How can a small antibody domain grip a surface where oily side chains lie among polar groups and a positive charge? It has to cover the oily patches while finding partners for the polar atoms it takes away from water. That was the problem posed by this site on a lipoprotein from the Pseudomonas syringae group.

The target was: MEFSGWAIDTANQDAPKEIRLRLSGYKGTPTTFKDPVIVDRPDLVKVFNNEKLLKTGFALKADLSPLESGGYSVVIEIPGTTSSTLCQTKVLLVIE

The starting binder, a nanobody, was: EVQLVESGGGLVQAGGSLRLSCVASGITLSDSTQAWYRQPPGNERDWVATIIAFGTMYADSVKGRFTVSRDNAKNTLYLQMNSLEPEDTATYYCWDLDHSIWGQGTLVTVSS

Residues were numbered sequentially along each chain, without an antibody numbering scheme, and every change was made in the binder. Both the structures and the shifts in binding were computed predictions, unconfirmed by measurement.

## Trial 1: Across the binding loops

We began with Ser32→Glu, Phe54→Tyr, Met57→Ile and Leu97→Phe. Ser32 had no steady partner. On the target, Phe54 touched Cys87, Leu97 touched Trp6, and Met57 lay against Ile8, Thr10, Gln13, Phe48 and Leu53.

The combination was predicted to strengthen binding and was carried forward. Glu32 formed a salt bridge to target Lys90, which lost its bonds to binder Ser30 and Asp31. Tyr54 hydrogen-bonded to the target's Ile8 backbone and contacted Ile8, Thr10, Ile78, Thr85 and Cys87. Ile57 gave up target Leu53, while Phe97 added target Leu44. Broader aromatic packing plausibly helped, though no change could be credited alone.

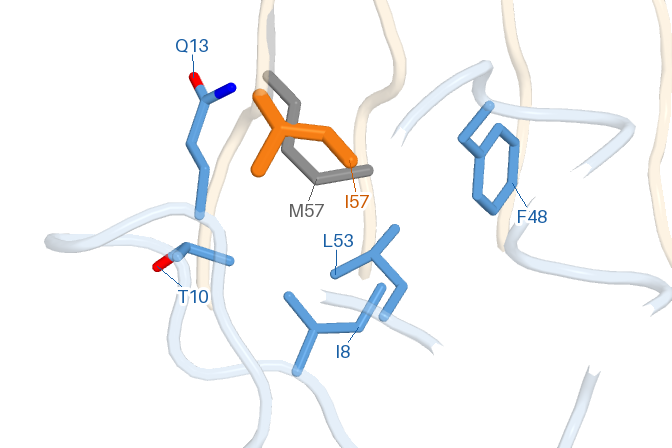
Met57→Ile, with the old side chain gray, the new one orange, and target Ile8, Thr10, Gln13, Phe48 and Leu53 blue. In every panel, a dashed line is a polar contact in that particular model; only those that persist from model to model count as bonds in the text.

## Trial 2: An acid at 58

Tyr58→Asp replaced a residue whose backbone hydrogen-bonded to target Gln13. It scored far below the best design so far and could not be placed reliably on the target. Aspartate offers the same backbone atoms, so that bond did not explain the result.

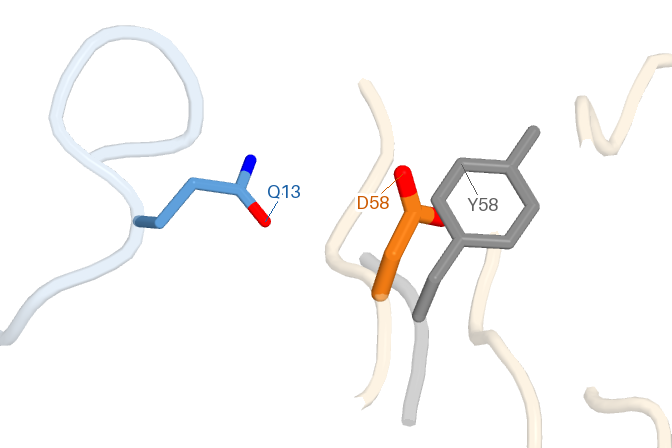
Tyr58→Asp beside target Gln13.

## Trial 3: Aliphatic residues in CDR2

Next came Tyr54→Leu, Thr56→Val and Tyr58→Leu. The tyrosines bonded to target Ile8 and Gln13 respectively, while Thr56 grazed Thr10. Predicted binding weakened sharply, leaving the arrangement uncertain. Losing the ring and hydroxyl at 54 was one possible cause.

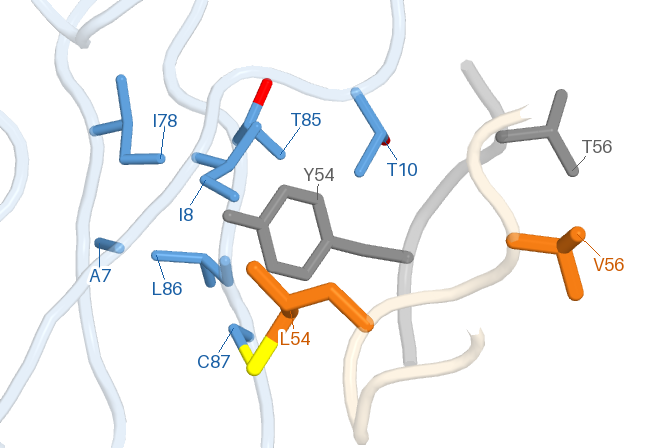
Tyr54→Leu and Thr56→Val near target Ile8, Thr10 and Cys87.

## Trial 4: Glycine at 31

Asp31→Gly altered a residue that by now only brushed target Lys90. This variant scored above the best design so far and replaced it. Gly31 made no lasting contact, so the interface offered no direct explanation. Extra backbone freedom may have helped the loop settle.

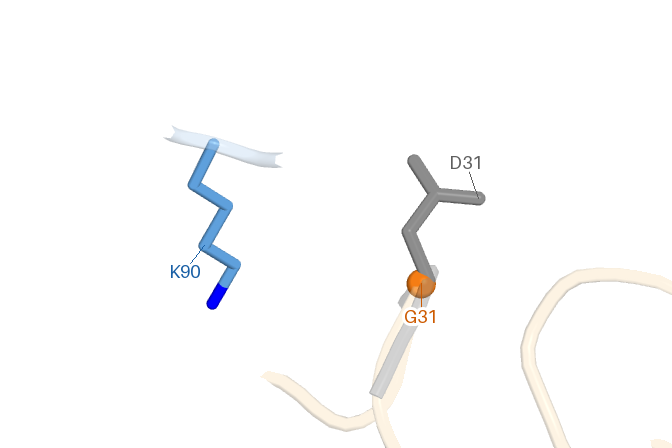
Asp31→Gly beside target Lys90.

## Trial 5: Positions 34, 56 and 58

Gln34→Leu came with Thr56→Val and Tyr58→Asp. Gln34 had no regular partner, Thr56 skimmed target Thr10, and Tyr58 made its backbone bond to target Gln13.

The set was predicted to weaken binding. Asp58 kept that bond and added another to Gln13, Val56 grazed Thr10 and Gln13, and Leu34 stayed unengaged. However, binder Ile57 lost target Phe48, and that lost hydrophobic contact may have outweighed the new bond.

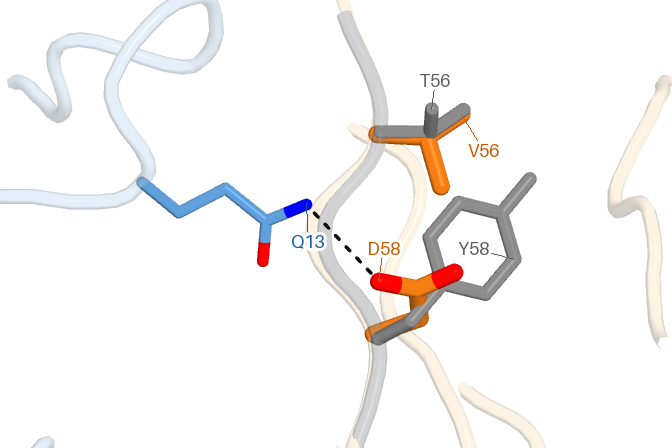
Tyr58→Asp and Thr56→Val near target Gln13.

## Trial 6: Histidine at 54

Tyr54→His exchanged the side chain that bonded to the target's Ile8 backbone and rested on Thr10, Ile78, Thr85 and Cys87. It scored far below the best design so far. Histidine retained the hydrogen bond but lost Thr10 and Ile78, suggesting that the larger ring's packing mattered beyond the bond itself.

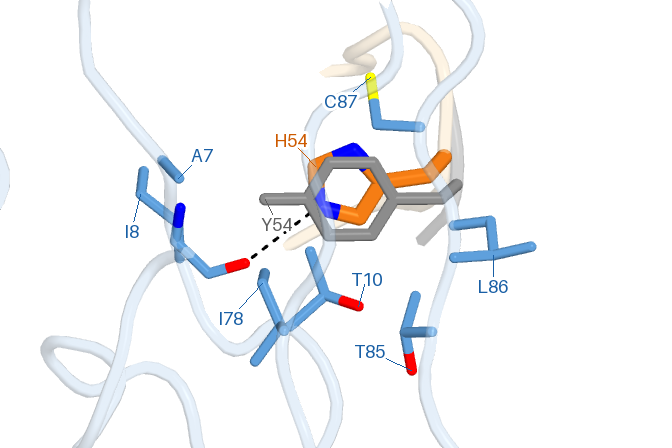
Tyr54→His among target Ile8, Thr10, Ile78, Thr85 and Cys87.

## Trial 7: Positions 32, 57 and 58

Glu32→Gly, Ile57→Leu and Tyr58→His were tried together. On the target, Glu32 paired with Lys90, Ile57 met Ile8, Thr10, Gln13 and Phe48, and Tyr58 bonded to Gln13. Binding was predicted to weaken greatly, and no dependable complex emerged. Glycine cannot form the salt bridge, although replacing Tyr58 could also have been responsible.

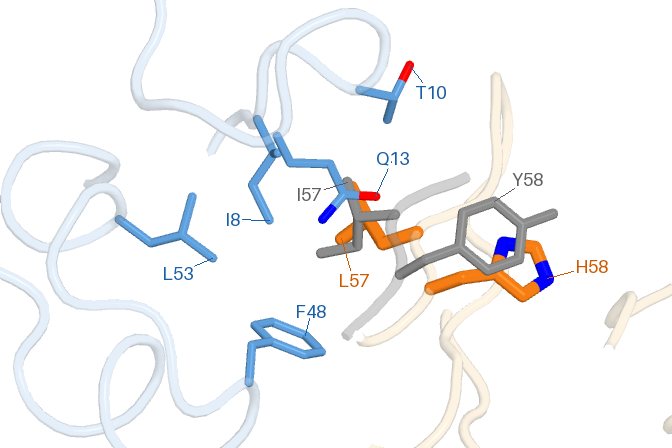
Ile57→Leu and Tyr58→His near target Ile8, Gln13 and Phe48.

## Trial 8: CDR1 and CDR3

This trial combined Ser30→Tyr, Thr33→Met and Trp95→Leu. Ser30 lightly touched target Lys90, while Thr33 and Trp95 leaned on target Trp6 and Val47 respectively. The variant scored far below the best design so far, with its placement unresolved. Crowding at Trp6 or reduced coverage of Val47 might have contributed.

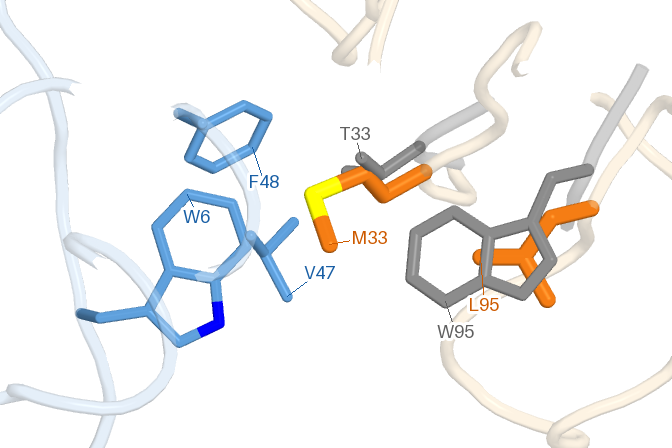
Thr33→Met and Trp95→Leu with target Trp6, Val47 and Phe48.

## Trial 9: Exchanging rings

Tyr54→Trp, Gly55→Pro and Phe97→Met followed. Tyr54 spanned the target from Ile8 to Cys87, Gly55 brushed Thr10, and Phe97 covered Trp6 and Leu44. The prediction was for much weaker binding, without a trustworthy geometry. Proline may have distorted the loop, or tryptophan may have been too bulky.

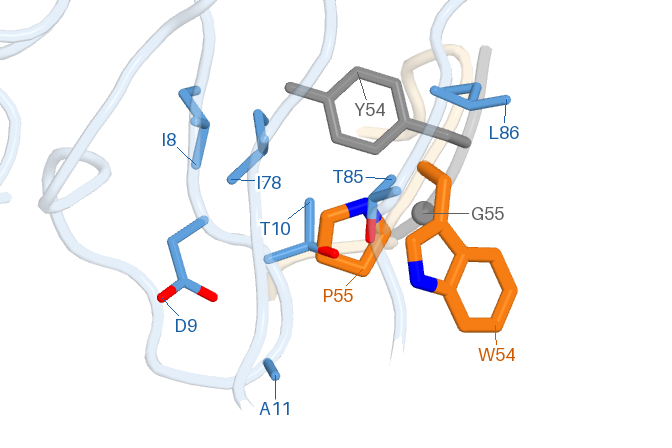
Tyr54→Trp and Gly55→Pro, laid onto the earlier design's pose, near target Ile8, Thr10 and Thr85.

## Trial 10: Tryptophans and glutamines

The changes were Glu32→Trp, Ala53→Trp, Thr56→Gln and Ile57→Gln. Glu32 paired with target Lys90, Ala53 and Thr56 skimmed target Cys87 and Thr10, and Ile57 sat by target Ile8 and Phe48. This design scored far below the best design so far. Its contacts could not be trusted, but added bulk, a lost charge and polarity at an oily patch were all plausible costs.

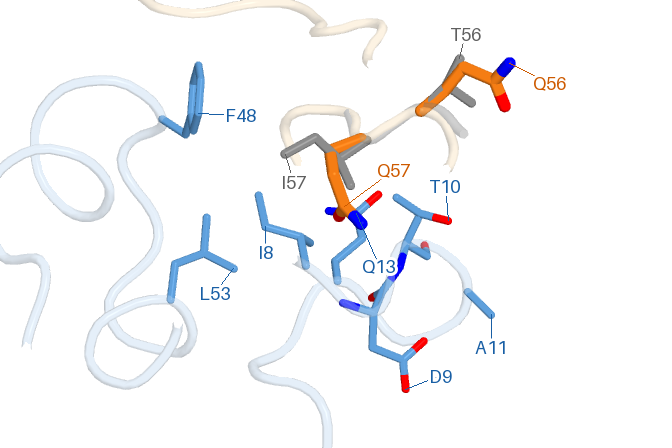
Ile57→Gln and Thr56→Gln, overlaid on the earlier design's pose, near target Ile8, Thr10 and Phe48.

## Trial 11: Serine and branched chains

Glu32→Ser accompanied Thr33→Val, Ile52→Leu and Ile57→Leu. On the target, Glu32 held Lys90, Thr33 met Trp6, Ile52 met Trp6 and Thr10, and Ile57 occupied the patch around Phe48. Together they were predicted to weaken binding severely, with no clear binding position. As in trials 7 and 10, Glu32 was gone, which hinted at its value without isolating it.

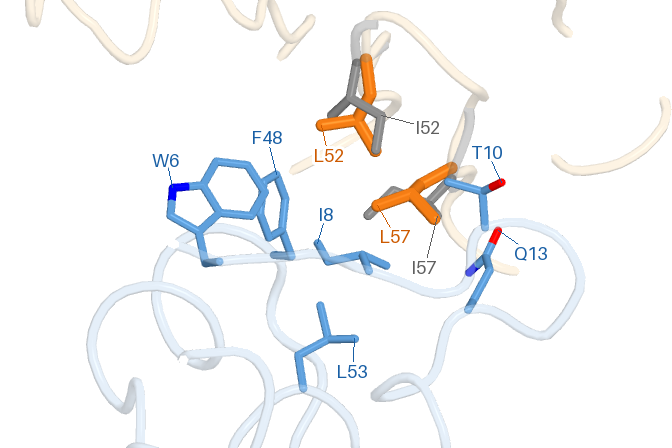
Ile57→Leu and Ile52→Leu near target Trp6, Ile8, Thr10 and Phe48.

## Trial 12: Positions 30, 52 and 100

Ser30→Glu, Ile52→Leu and Ser100→Asn came together. Ser30 grazed target Lys90, Ile52 lay against target Trp6 and Thr10, and Ser100 had no stable contact.

Predicted binding strengthened, and all three were kept. Glu30 hydrogen-bonded through its backbone to Lys90, Leu52 retained Trp6 while trading Thr10 for Ile8, and Asn100 remained unengaged. The oilier neighbor may have suited leucine, but the new bond was another candidate.

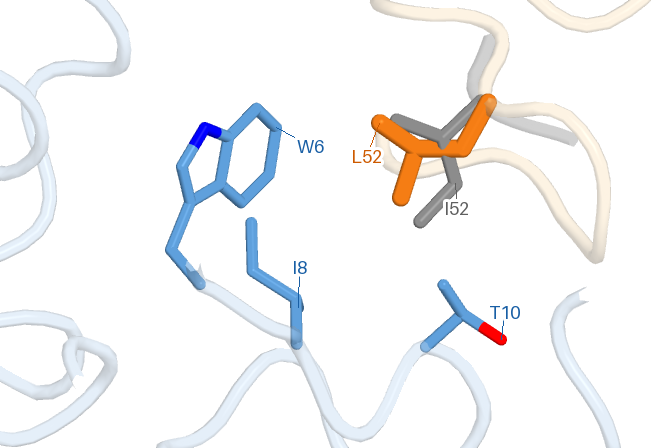
Ile52→Leu with target Trp6, Ile8 and Thr10.

## Trial 13: Leucine at 54

Tyr54→Leu was now tried alone. Tyrosine bonded to the target's Ile8 backbone and touched Thr10, Thr85 and Cys87. Leucine scored far below it. The new residue made a backbone hydrogen bond to Thr10, but lost the Ile8 bond and nestled only against Cys87. Hydrophobicity alone apparently could not replace tyrosine's reach and hydroxyl.

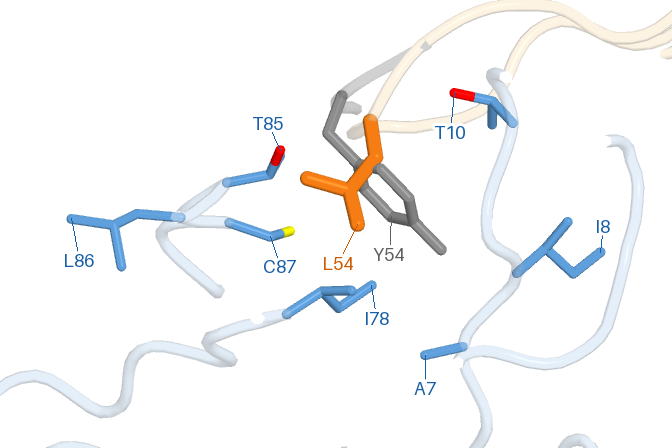
Tyr54→Leu among target Ile8, Thr10, Thr85 and Cys87.

## Trial 14: Alanine and phenylalanines

Thr28→Ala joined Leu52→Phe and Tyr54→Phe. On the target, Thr28 brushed Lys90, Leu52 touched Trp6 and Ile8, and Tyr54 bonded to Ile8. A large weakening of binding was predicted, and the modelled complex was doubtful. The missing hydroxyl at 54 and crowding at 52 were both reasonable suspects.

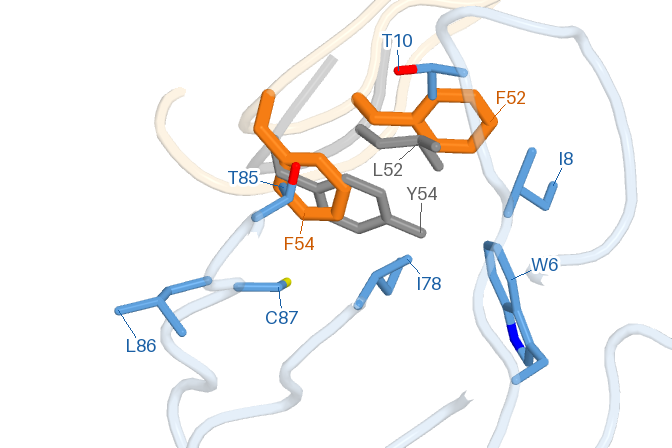
Tyr54→Phe and Leu52→Phe near target Trp6, Ile8 and Cys87.

## Trial 15: Loops and framework

Here the changes were Glu30→Asp, Thr50→Val, Tyr58→Arg and Phe97→His. Glu30 and Tyr58 made backbone bonds to target Lys90 and Gln13. Thr50 touched target Phe48, which Phe97 now covered along with Trp6 and Leu44. The variant scored far below the best design so far and lacked a convincing fit. Polar histidine may have suited that oily patch poorly, though Tyr58 was also lost.

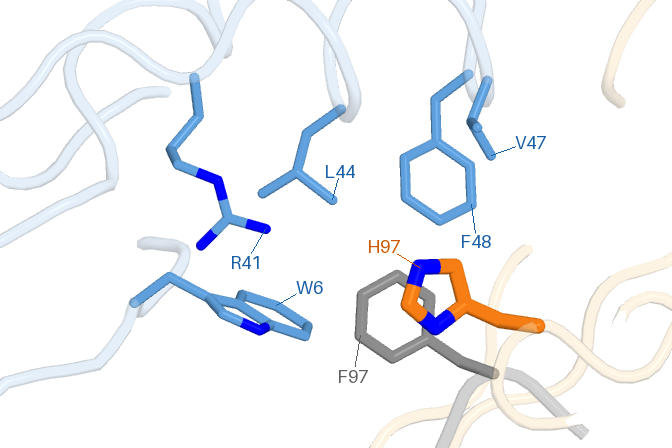
Phe97→His near target Trp6, Leu44 and Phe48.

## Trial 16: An isomer at 57

Ile57→Leu moved a branch in the side chain touching target Ile8, Thr10, Gln13 and Phe48. It scored about level with the best design so far, so isoleucine stayed. Leucine kept the same partners, although binder Leu52 lost target Ile8. This tolerance suggested that the accompanying changes drove the losses in trials 7 and 11.

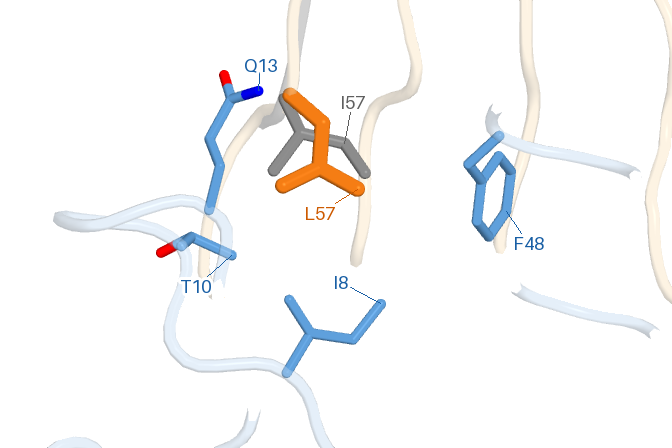
Ile57→Leu with target Ile8, Thr10, Gln13 and Phe48.

## What the predictions favored

The best design overall came from trial 12 and scored far above the start, with a moderately confident predicted interface. It carried Ser30→Glu, Asp31→Gly, Ser32→Glu, Ile52→Leu, Phe54→Tyr, Met57→Ile, Leu97→Phe and Ser100→Asn.

Its sequence was: EVQLVESGGGLVQAGGSLRLSCVASGITLEGETQAWYRQPPGNERDWVATILAYGTIYADSVKGRFTVSRDNAKNTLYLQMNSLEPEDTATYYCWDFDHNIWGQGTLVTVSS

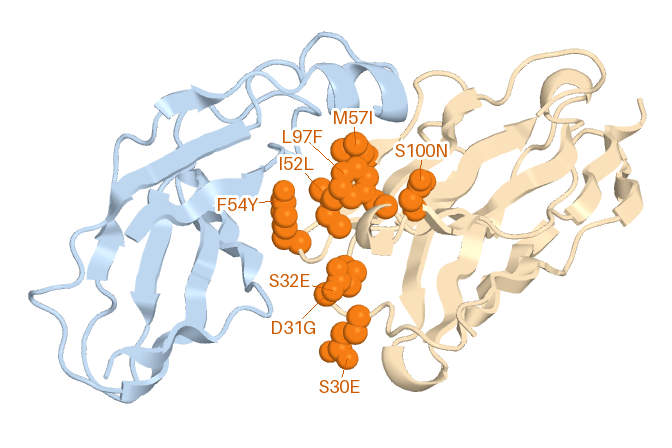
The final complex, with the target pale blue, the binder pale orange and the changed side chains as orange spheres.

The predictions most clearly favored tyrosine at binder position 54, combining broad packing with a hydrogen bond to the target's Ile8 backbone. They also favored branched hydrophobic residues at 52 and 57 around target Ile8, and phenylalanine at 97 over target Trp6, Leu44 and Phe48. The binder's unchanged Trp47 and Thr50 met target Phe48, while its Trp95 covered target Val47 and its Tyr37 bonded to that residue's backbone.

Near target Lys90, the preferred loop had glycine at 31 between glutamates, although neither glutamate was tested alone and the Glu32 salt bridge was not among the final contacts. The clearest things to avoid were histidine or leucine at 54 and aspartate at 58, where every variant lacking tyrosine scored lower. Polar replacements at 57 or 97 also looked unfavorable, but only on the evidence of combined changes.